# Designing a minibinder against Streptomyces proline dehydrogenase

A tryptophan sits on one helix of this site on proline dehydrogenase from Streptomyces, among a mix of hydrophobic and charged side chains. All structures and binding effects here are computed estimates, which only experiments could confirm.

Target sequence: MDWGTLLPTLVGAVIGVGSTLGADRLRWARELRQRATSSRQELYGQFLTALNEAAESLWVLGLGDRHDSSIDLPEALRAAVHGTGLYSFREQVMIIATDDVLAKADQAVDRVREYRDCLAAGHREGSPDEVAGMDAYKRAVKELRSAMRADLIP

Starting binder, 74 residues: MSPLEAALLELGEPDLYYYYRNPPPLGRSPFDNDTPEEAAARRARVRRIVEAARRRGLANKDDYKALFYMEAGL

Predicted structure:
């Protein structure tokens, strides 16, 4: 699914709305409910994407850092997480998510930060601590996906 | 042919090649119920694939993403 296509389509649809009032009250109420659900679904997708992009960027840094001693690794690891917009999406999730989704989202963010810290401590791809961190992240994402599905499809 | 695809064919990784060609829908993974032993075996295979793909000029962002998803079991 292409993010660039979804945003322009939604903007265009909003502009066309002003021409039929009367009997459309019920349709309008359904449309508002559908837009609210679609907004939650889009935000959850954006948050999952940002989580996985952060984790991917961290993993890539862990693959190559043995032979690139010129980079400031702690800074690169911090930038990898911040550059995804993860914390901005987390703030939005805090506003609209159920308590269960929020708890699982917080746990997933914690696993990303712990994985980052594992790499900063010198534990690289394949080491026991890196493997445990990646597995913990996978578990947190699996639980988060499950909570999000339960919220979206009761 | 991308360096990742060529590496998968070089190393004879039919399950990961199928995964590469047929990525699962968002929110589901064929690896969700892997045992620790299965996960370890997959990670070892991914390490070899990364090395082979790097020799072939791995640089494609989508290939790195595919490799990450294979590694993590996402």

The binder's fourth helix initially lies against target W59, while a binder loop runs past target K138, K142, R145 and R149.

## 1. F68->H and L74->Y

Checked in silico, F68->H with L74->Y looks like a large downgrade from the starting design. Binder F68 originally nestles among target N52, A55, E56, W59 and M134, and the terminal L74 rests on target K138 and V141. Both replacements are more polar and may suit these surfaces poorly, but the variant has no reliable pose and their effects cannot be separated.

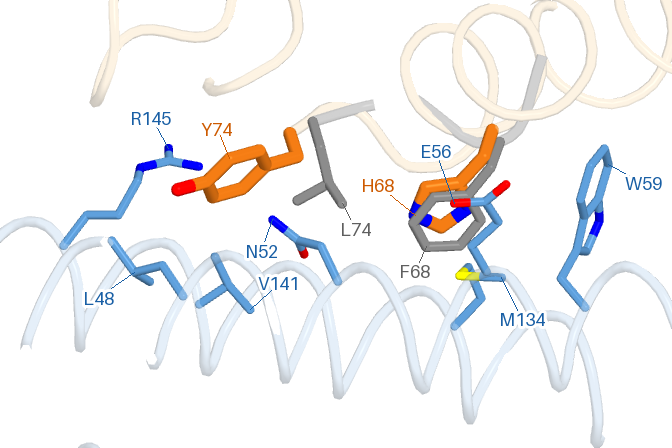
F68->H and L74->Y laid onto the earlier pose near target W59, M134 and V141, with old side chains gray, new ones orange and target residues blue. These views use one predicted model apiece and draw its polar contacts as dashes; the text goes by what most predictions agree on, which may be fewer bonds.

## 2. E71->R

Predicted binding for the E71->R variant is stronger than for the starting design. On the binder's fourth helix, glutamate touches target W59 but sits near the like charges of target E125 and E130. Arginine keeps the tryptophan contact and forms salt bridges with both, probably turning repulsion into attraction. The backbone of binder G73 also gains a hydrogen bond to target K138. The mutation is kept.

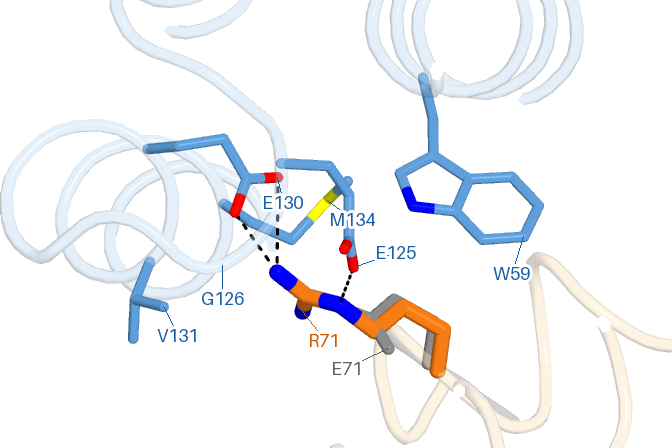
E71->R beside target W59, E125 and E130.

## 3. L26->Q and F68->M

Benchmarked against the best design so far, the variant with L26->Q and F68->M ranks far lower for predicted binding. Binder loop residue L26 only grazes target T49, N52 and R145, whereas F68 lies against target W59 and M134. Losing the flat ring is a plausible cause, though no dependable pose emerges and the glutamine may contribute.

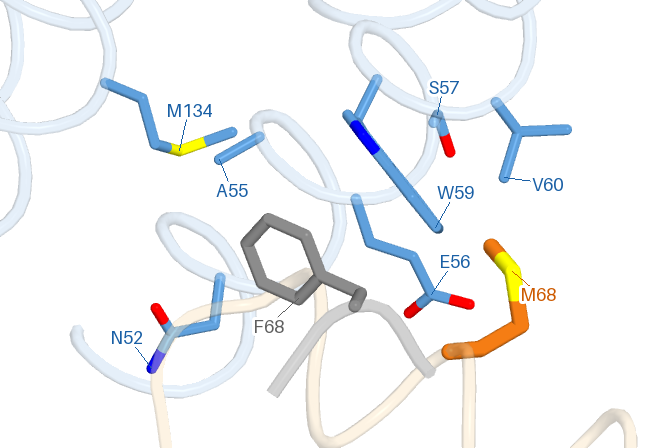
F68->M laid onto the earlier pose near target A55, E56, W59 and M134.

## 4. F68->Y

Carrying F68->Y, the binder is predicted to bind less well than the best design so far. Tyrosine retains the ring's contacts and adds a hydrogen bond to target N52. Elsewhere, binder R54 gains a salt bridge to target D65, while binder G73 loses its bond to target K138. These contacts do not clearly explain the drop, and F68 stays.

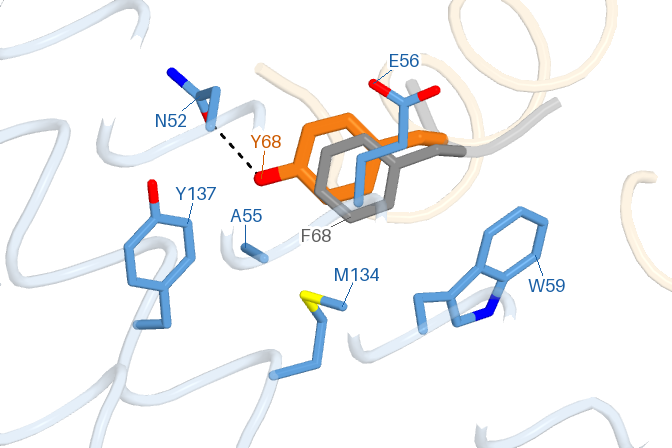
F68->Y among target N52, W59 and M134.

## 5. F68->V

By the model's reckoning, the F68->V variant is a much weaker binder than the best design so far, and it cannot be placed with confidence. Short, branched valine probably cannot span the surface that phenylalanine covers on target A55, E56, W59 and M134.

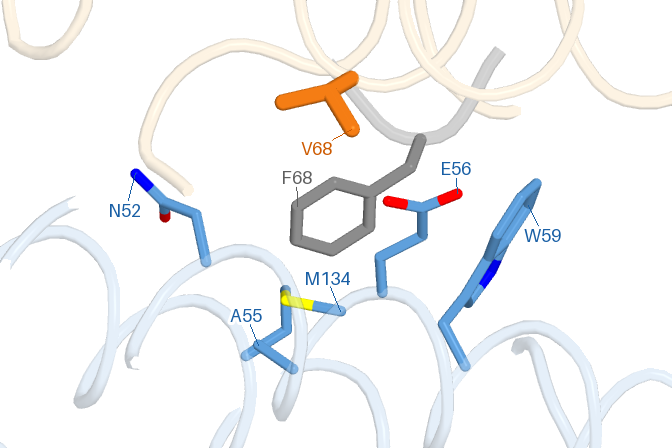
F68->V laid onto the earlier pose near target A55, W59 and M134.

## 6. D34->E

The D34->E variant, built from the best design so far, is predicted to be the stronger binder. Aspartate in this binder loop has no lasting target contact. Glutamate, longer by one methylene, forms a salt bridge with target K138, suggesting that the charge needs extra reach. Binder R43 and R54 also gain salt bridges to target D135 and D65, respectively. E34 is carried forward.

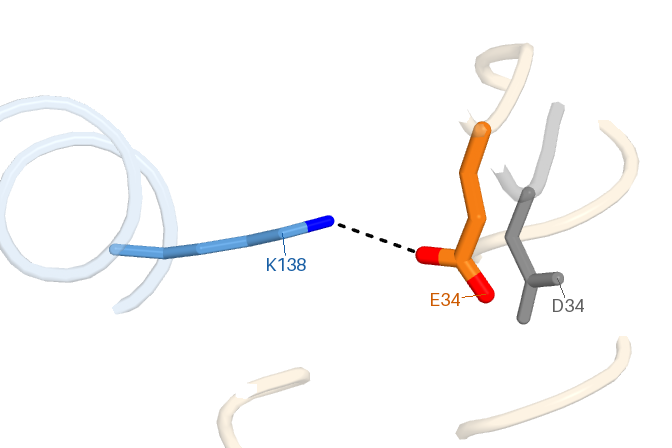
D34->E beside target K138.

## 7. G73->F

Checked in silico, G73->F looks like a downgrade from the best design so far. Near the binder's C-terminus, either residue merely brushes target K138. Binder V46 gains contact with target W59, among other additions, but binder F31 and E34 lose their bonds to target K138. The added bulk may unsettle that loop.

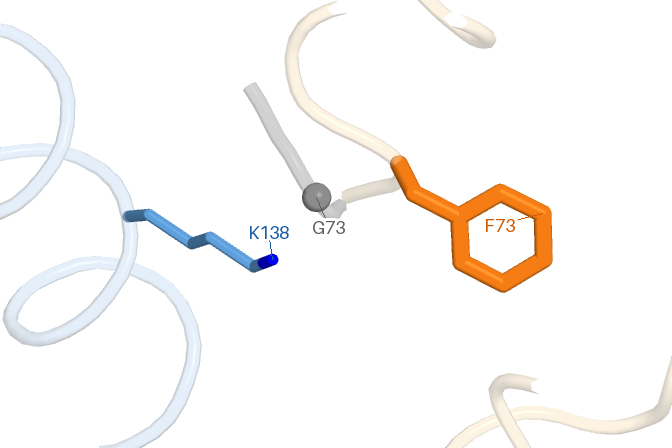
G73->F near target K138.

## 8. S29->Y

Modelled binding for the S29->Y variant seems weaker than for the best design so far. The binder's loop serine skims target R145, while tyrosine finds no consistent partner. Salt bridges from binder E34 to target K138 and from binder R43 to target D135 disappear, so the ring may disturb the fit without adding anything.

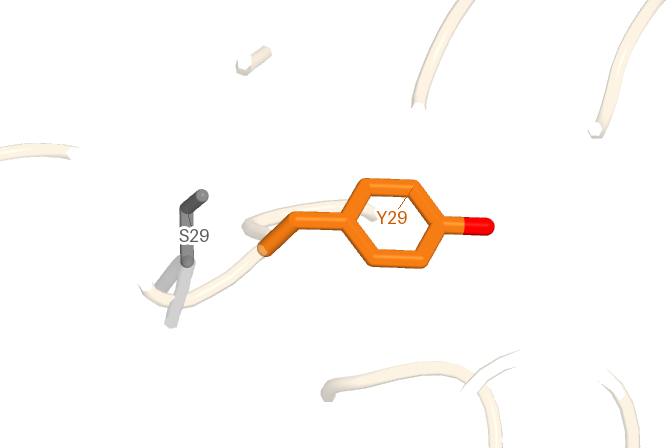
S29->Y with the old binder laid onto the new pose and no target residue close enough to draw.

## 9. E5->A and F68->Y

Benchmarked against the best design so far, the variant with E5->A and F68->Y ranks higher for predicted binding. Position 5, on the binder's first helix, has no stable target contact before or after. Binder Y68 hydrogen-bonds to target N52 as binder Y69 stops doing so. Binder P25 gains contacts with target G45 and R145, and binder L26 with target M148.

Since F68->Y alone lowers predicted binding in design 4, its effect may depend on E34 or A5. Both mutations are kept.

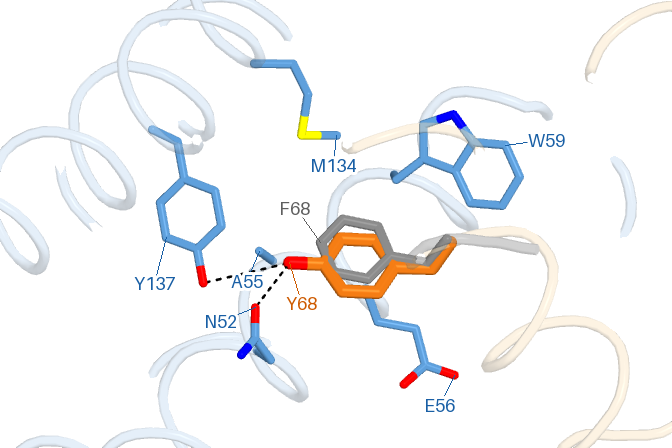
F68->Y among target N52, W59, M134 and Y137.

## 10. A59->T and K61->R

Carrying A59->T and K61->R, the binder falls far below the best design so far in predicted binding. Binder loop residue A59 lightly touches target R66, as K61 on the fourth helix does target E56. Neither replacement holds a contact. The pose shifts, and hydrogen bonds from binder N33 to target K142 and from binder K65 to target E56 are lost. Which mutation moves it is unclear.

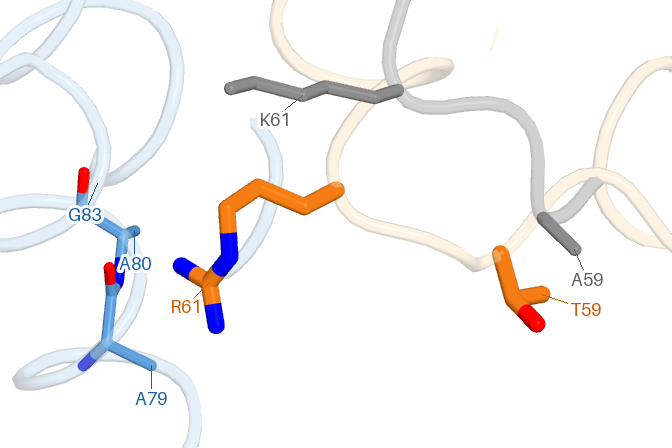
K61->R and A59->T with the old binder laid onto the new pose, near target A79, A80 and G83.

## 11. F31->Y and Y68->F

By the model's reckoning, the variant with F31->Y and Y68->F is a weaker binder than the best design so far. Binder position 31 bonds to target K138 through its backbone with either ring. F68 keeps its packing but cannot hydrogen-bond to target N52, and binder Y64 loses contact with target L63 and D65. The missing hydroxyl at 68 may matter, but this pair does not isolate it.

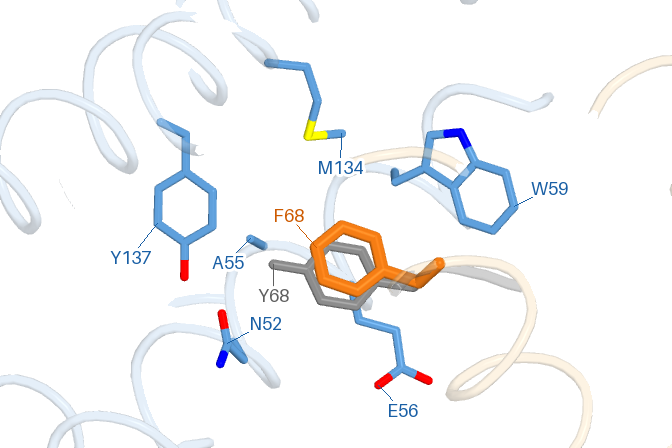
Y68->F among target N52, W59 and M134.

## 12. A7->V and A59->T

The variant with A7->V and A59->T, built from the best design so far, is predicted to be the stronger binder. Binder position 7, on the first helix, makes no regular target contact either way, and T59 grazes target R66 just as alanine does. The contacts leave the gain unexplained. Tolerance of T59 here casts suspicion on K61->R in design 10, without proving it responsible. V7 and T59 are carried forward.

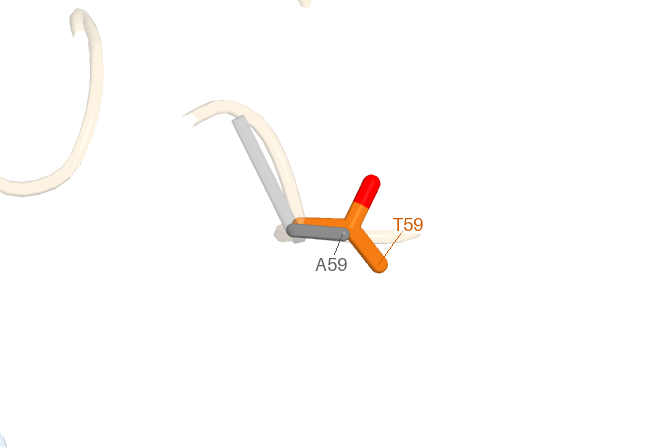
A59->T, with no target residue close enough to draw.

## 13. R28->D and Y64->K

Checked in silico, R28->D with Y64->K looks like a major downgrade from the best design so far. In the binder's loop, D28 replaces a like-charge contact with a salt bridge to target R149. On the fourth helix, however, Y64 lies against target V60, L63 and R66 and hydrogen-bonds to target D65, whereas lysine only brushes target E56 and W59. Binder P25 and L74 also lose backbone bonds to target R145. These losses plausibly outweigh the better charge pairing, though neither mutation is tested alone.

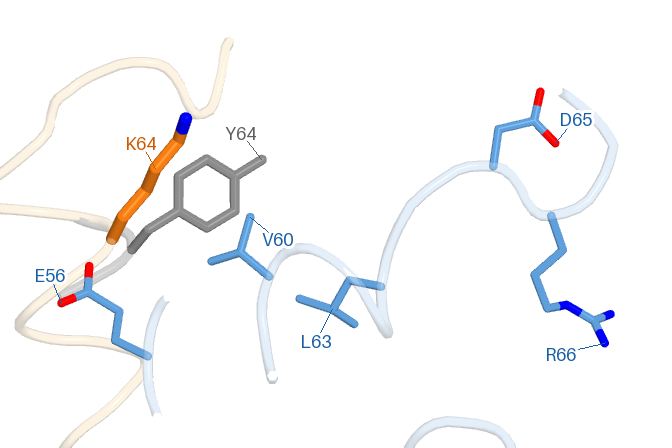
Y64->K near target V60, L63, D65 and R66.

## 14. Y68->F

Predicted binding for the Y68->F variant is weaker than for the best design so far. The binder's ring keeps its packing partners but loses the hydrogen bond to target N52, which binder Y69 takes over. Binder Y64 also loses contact with target V60 and its hydrogen bond to target D65. This single mutation supports tyrosine in the current sequence. Given design 4, the hydroxyl's value appears to depend on the rest of the binder.

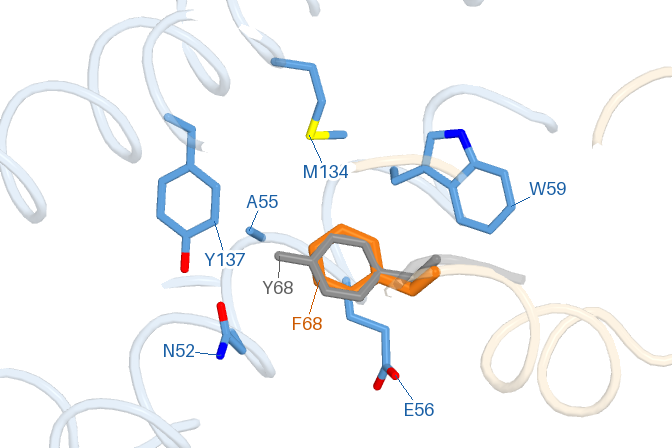
Y68->F among target N52, E56, W59 and M134.

## 15. R43->K and R71->L

Benchmarked against the best design so far, the variant with R43->K and R71->L ranks much lower for predicted binding and has no trustworthy pose. R43, on the binder's third helix, touches target V131 and pairs with target D135, while binder R71 pairs with target E125 and E130. Lysine retains its charge with less reach, but leucine cannot form salt bridges. Design 2 makes position 71 the likelier cause, although both may contribute.

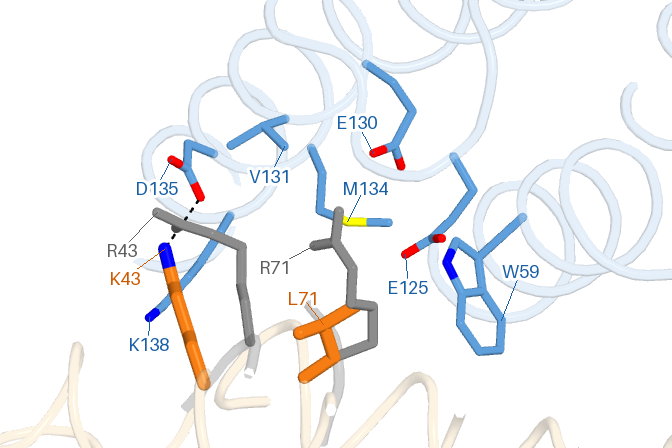
R71->L and R43->K laid onto the earlier pose near target W59, E125, E130 and D135.

## 16. Y68->F and L74->F

Carrying Y68->F and L74->F, the binder is predicted to bind far less well than the best design so far. Binder F68 reaches target Y137 but gives up the hydrogen bond to target N52. Binder F74 keeps leucine's packing and adds target K142, yet loses the backbone bond to target R145, as does binder P25. The drop exceeds that for Y68->F alone, suggesting that the terminal ring adds a penalty, perhaps by displacing nearby backbone.

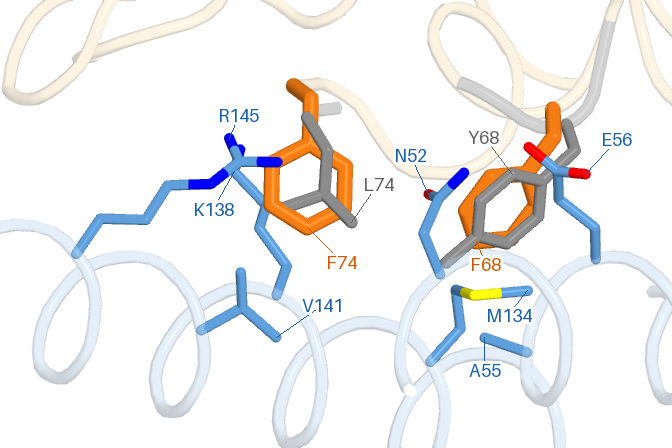
Y68->F and L74->F near target N52, M134, K138, V141 and R145.

## What the target wants from a binder

Design 12 is the best overall, combining E5->A, A7->V, D34->E, A59->T, F68->Y and E71->R. Its predicted binding is far stronger than the starting design's, and its interface is modelled with confidence.

Final binder: MSPLAAVLLELGEPDLYYYYRNPPPLGRSPFDNETPEEAAARRARVRRIVEAARRRGLTNKDDYKALYYMRAGL

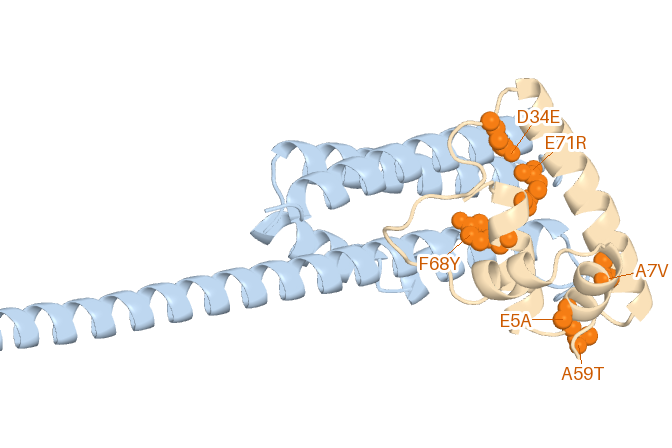
The final complex, with the target pale blue, the binder pale orange and side chains that differ from the start as orange spheres.

The predictions favor a six-membered aromatic ring at binder position 68, against target W59 and M134. In the final sequence that means tyrosine, which also reaches target N52. They favor arginine at binder 71, facing target E125 and E130, and glutamate at binder 34, reaching target K138.

Less directly, they support keeping binder Y64 against target V60 and L63, binder R43 beside target D135, and binder L74 against target V141. The binder's loop adds backbone hydrogen bonds to target K138, K142, R145 and R149.

The predictions discourage a small side chain at binder 68, a negative charge at 71, and bulky rings at 29, 73 and probably 74. A new hydrogen bond or salt bridge needs to be weighed against the contacts lost elsewhere.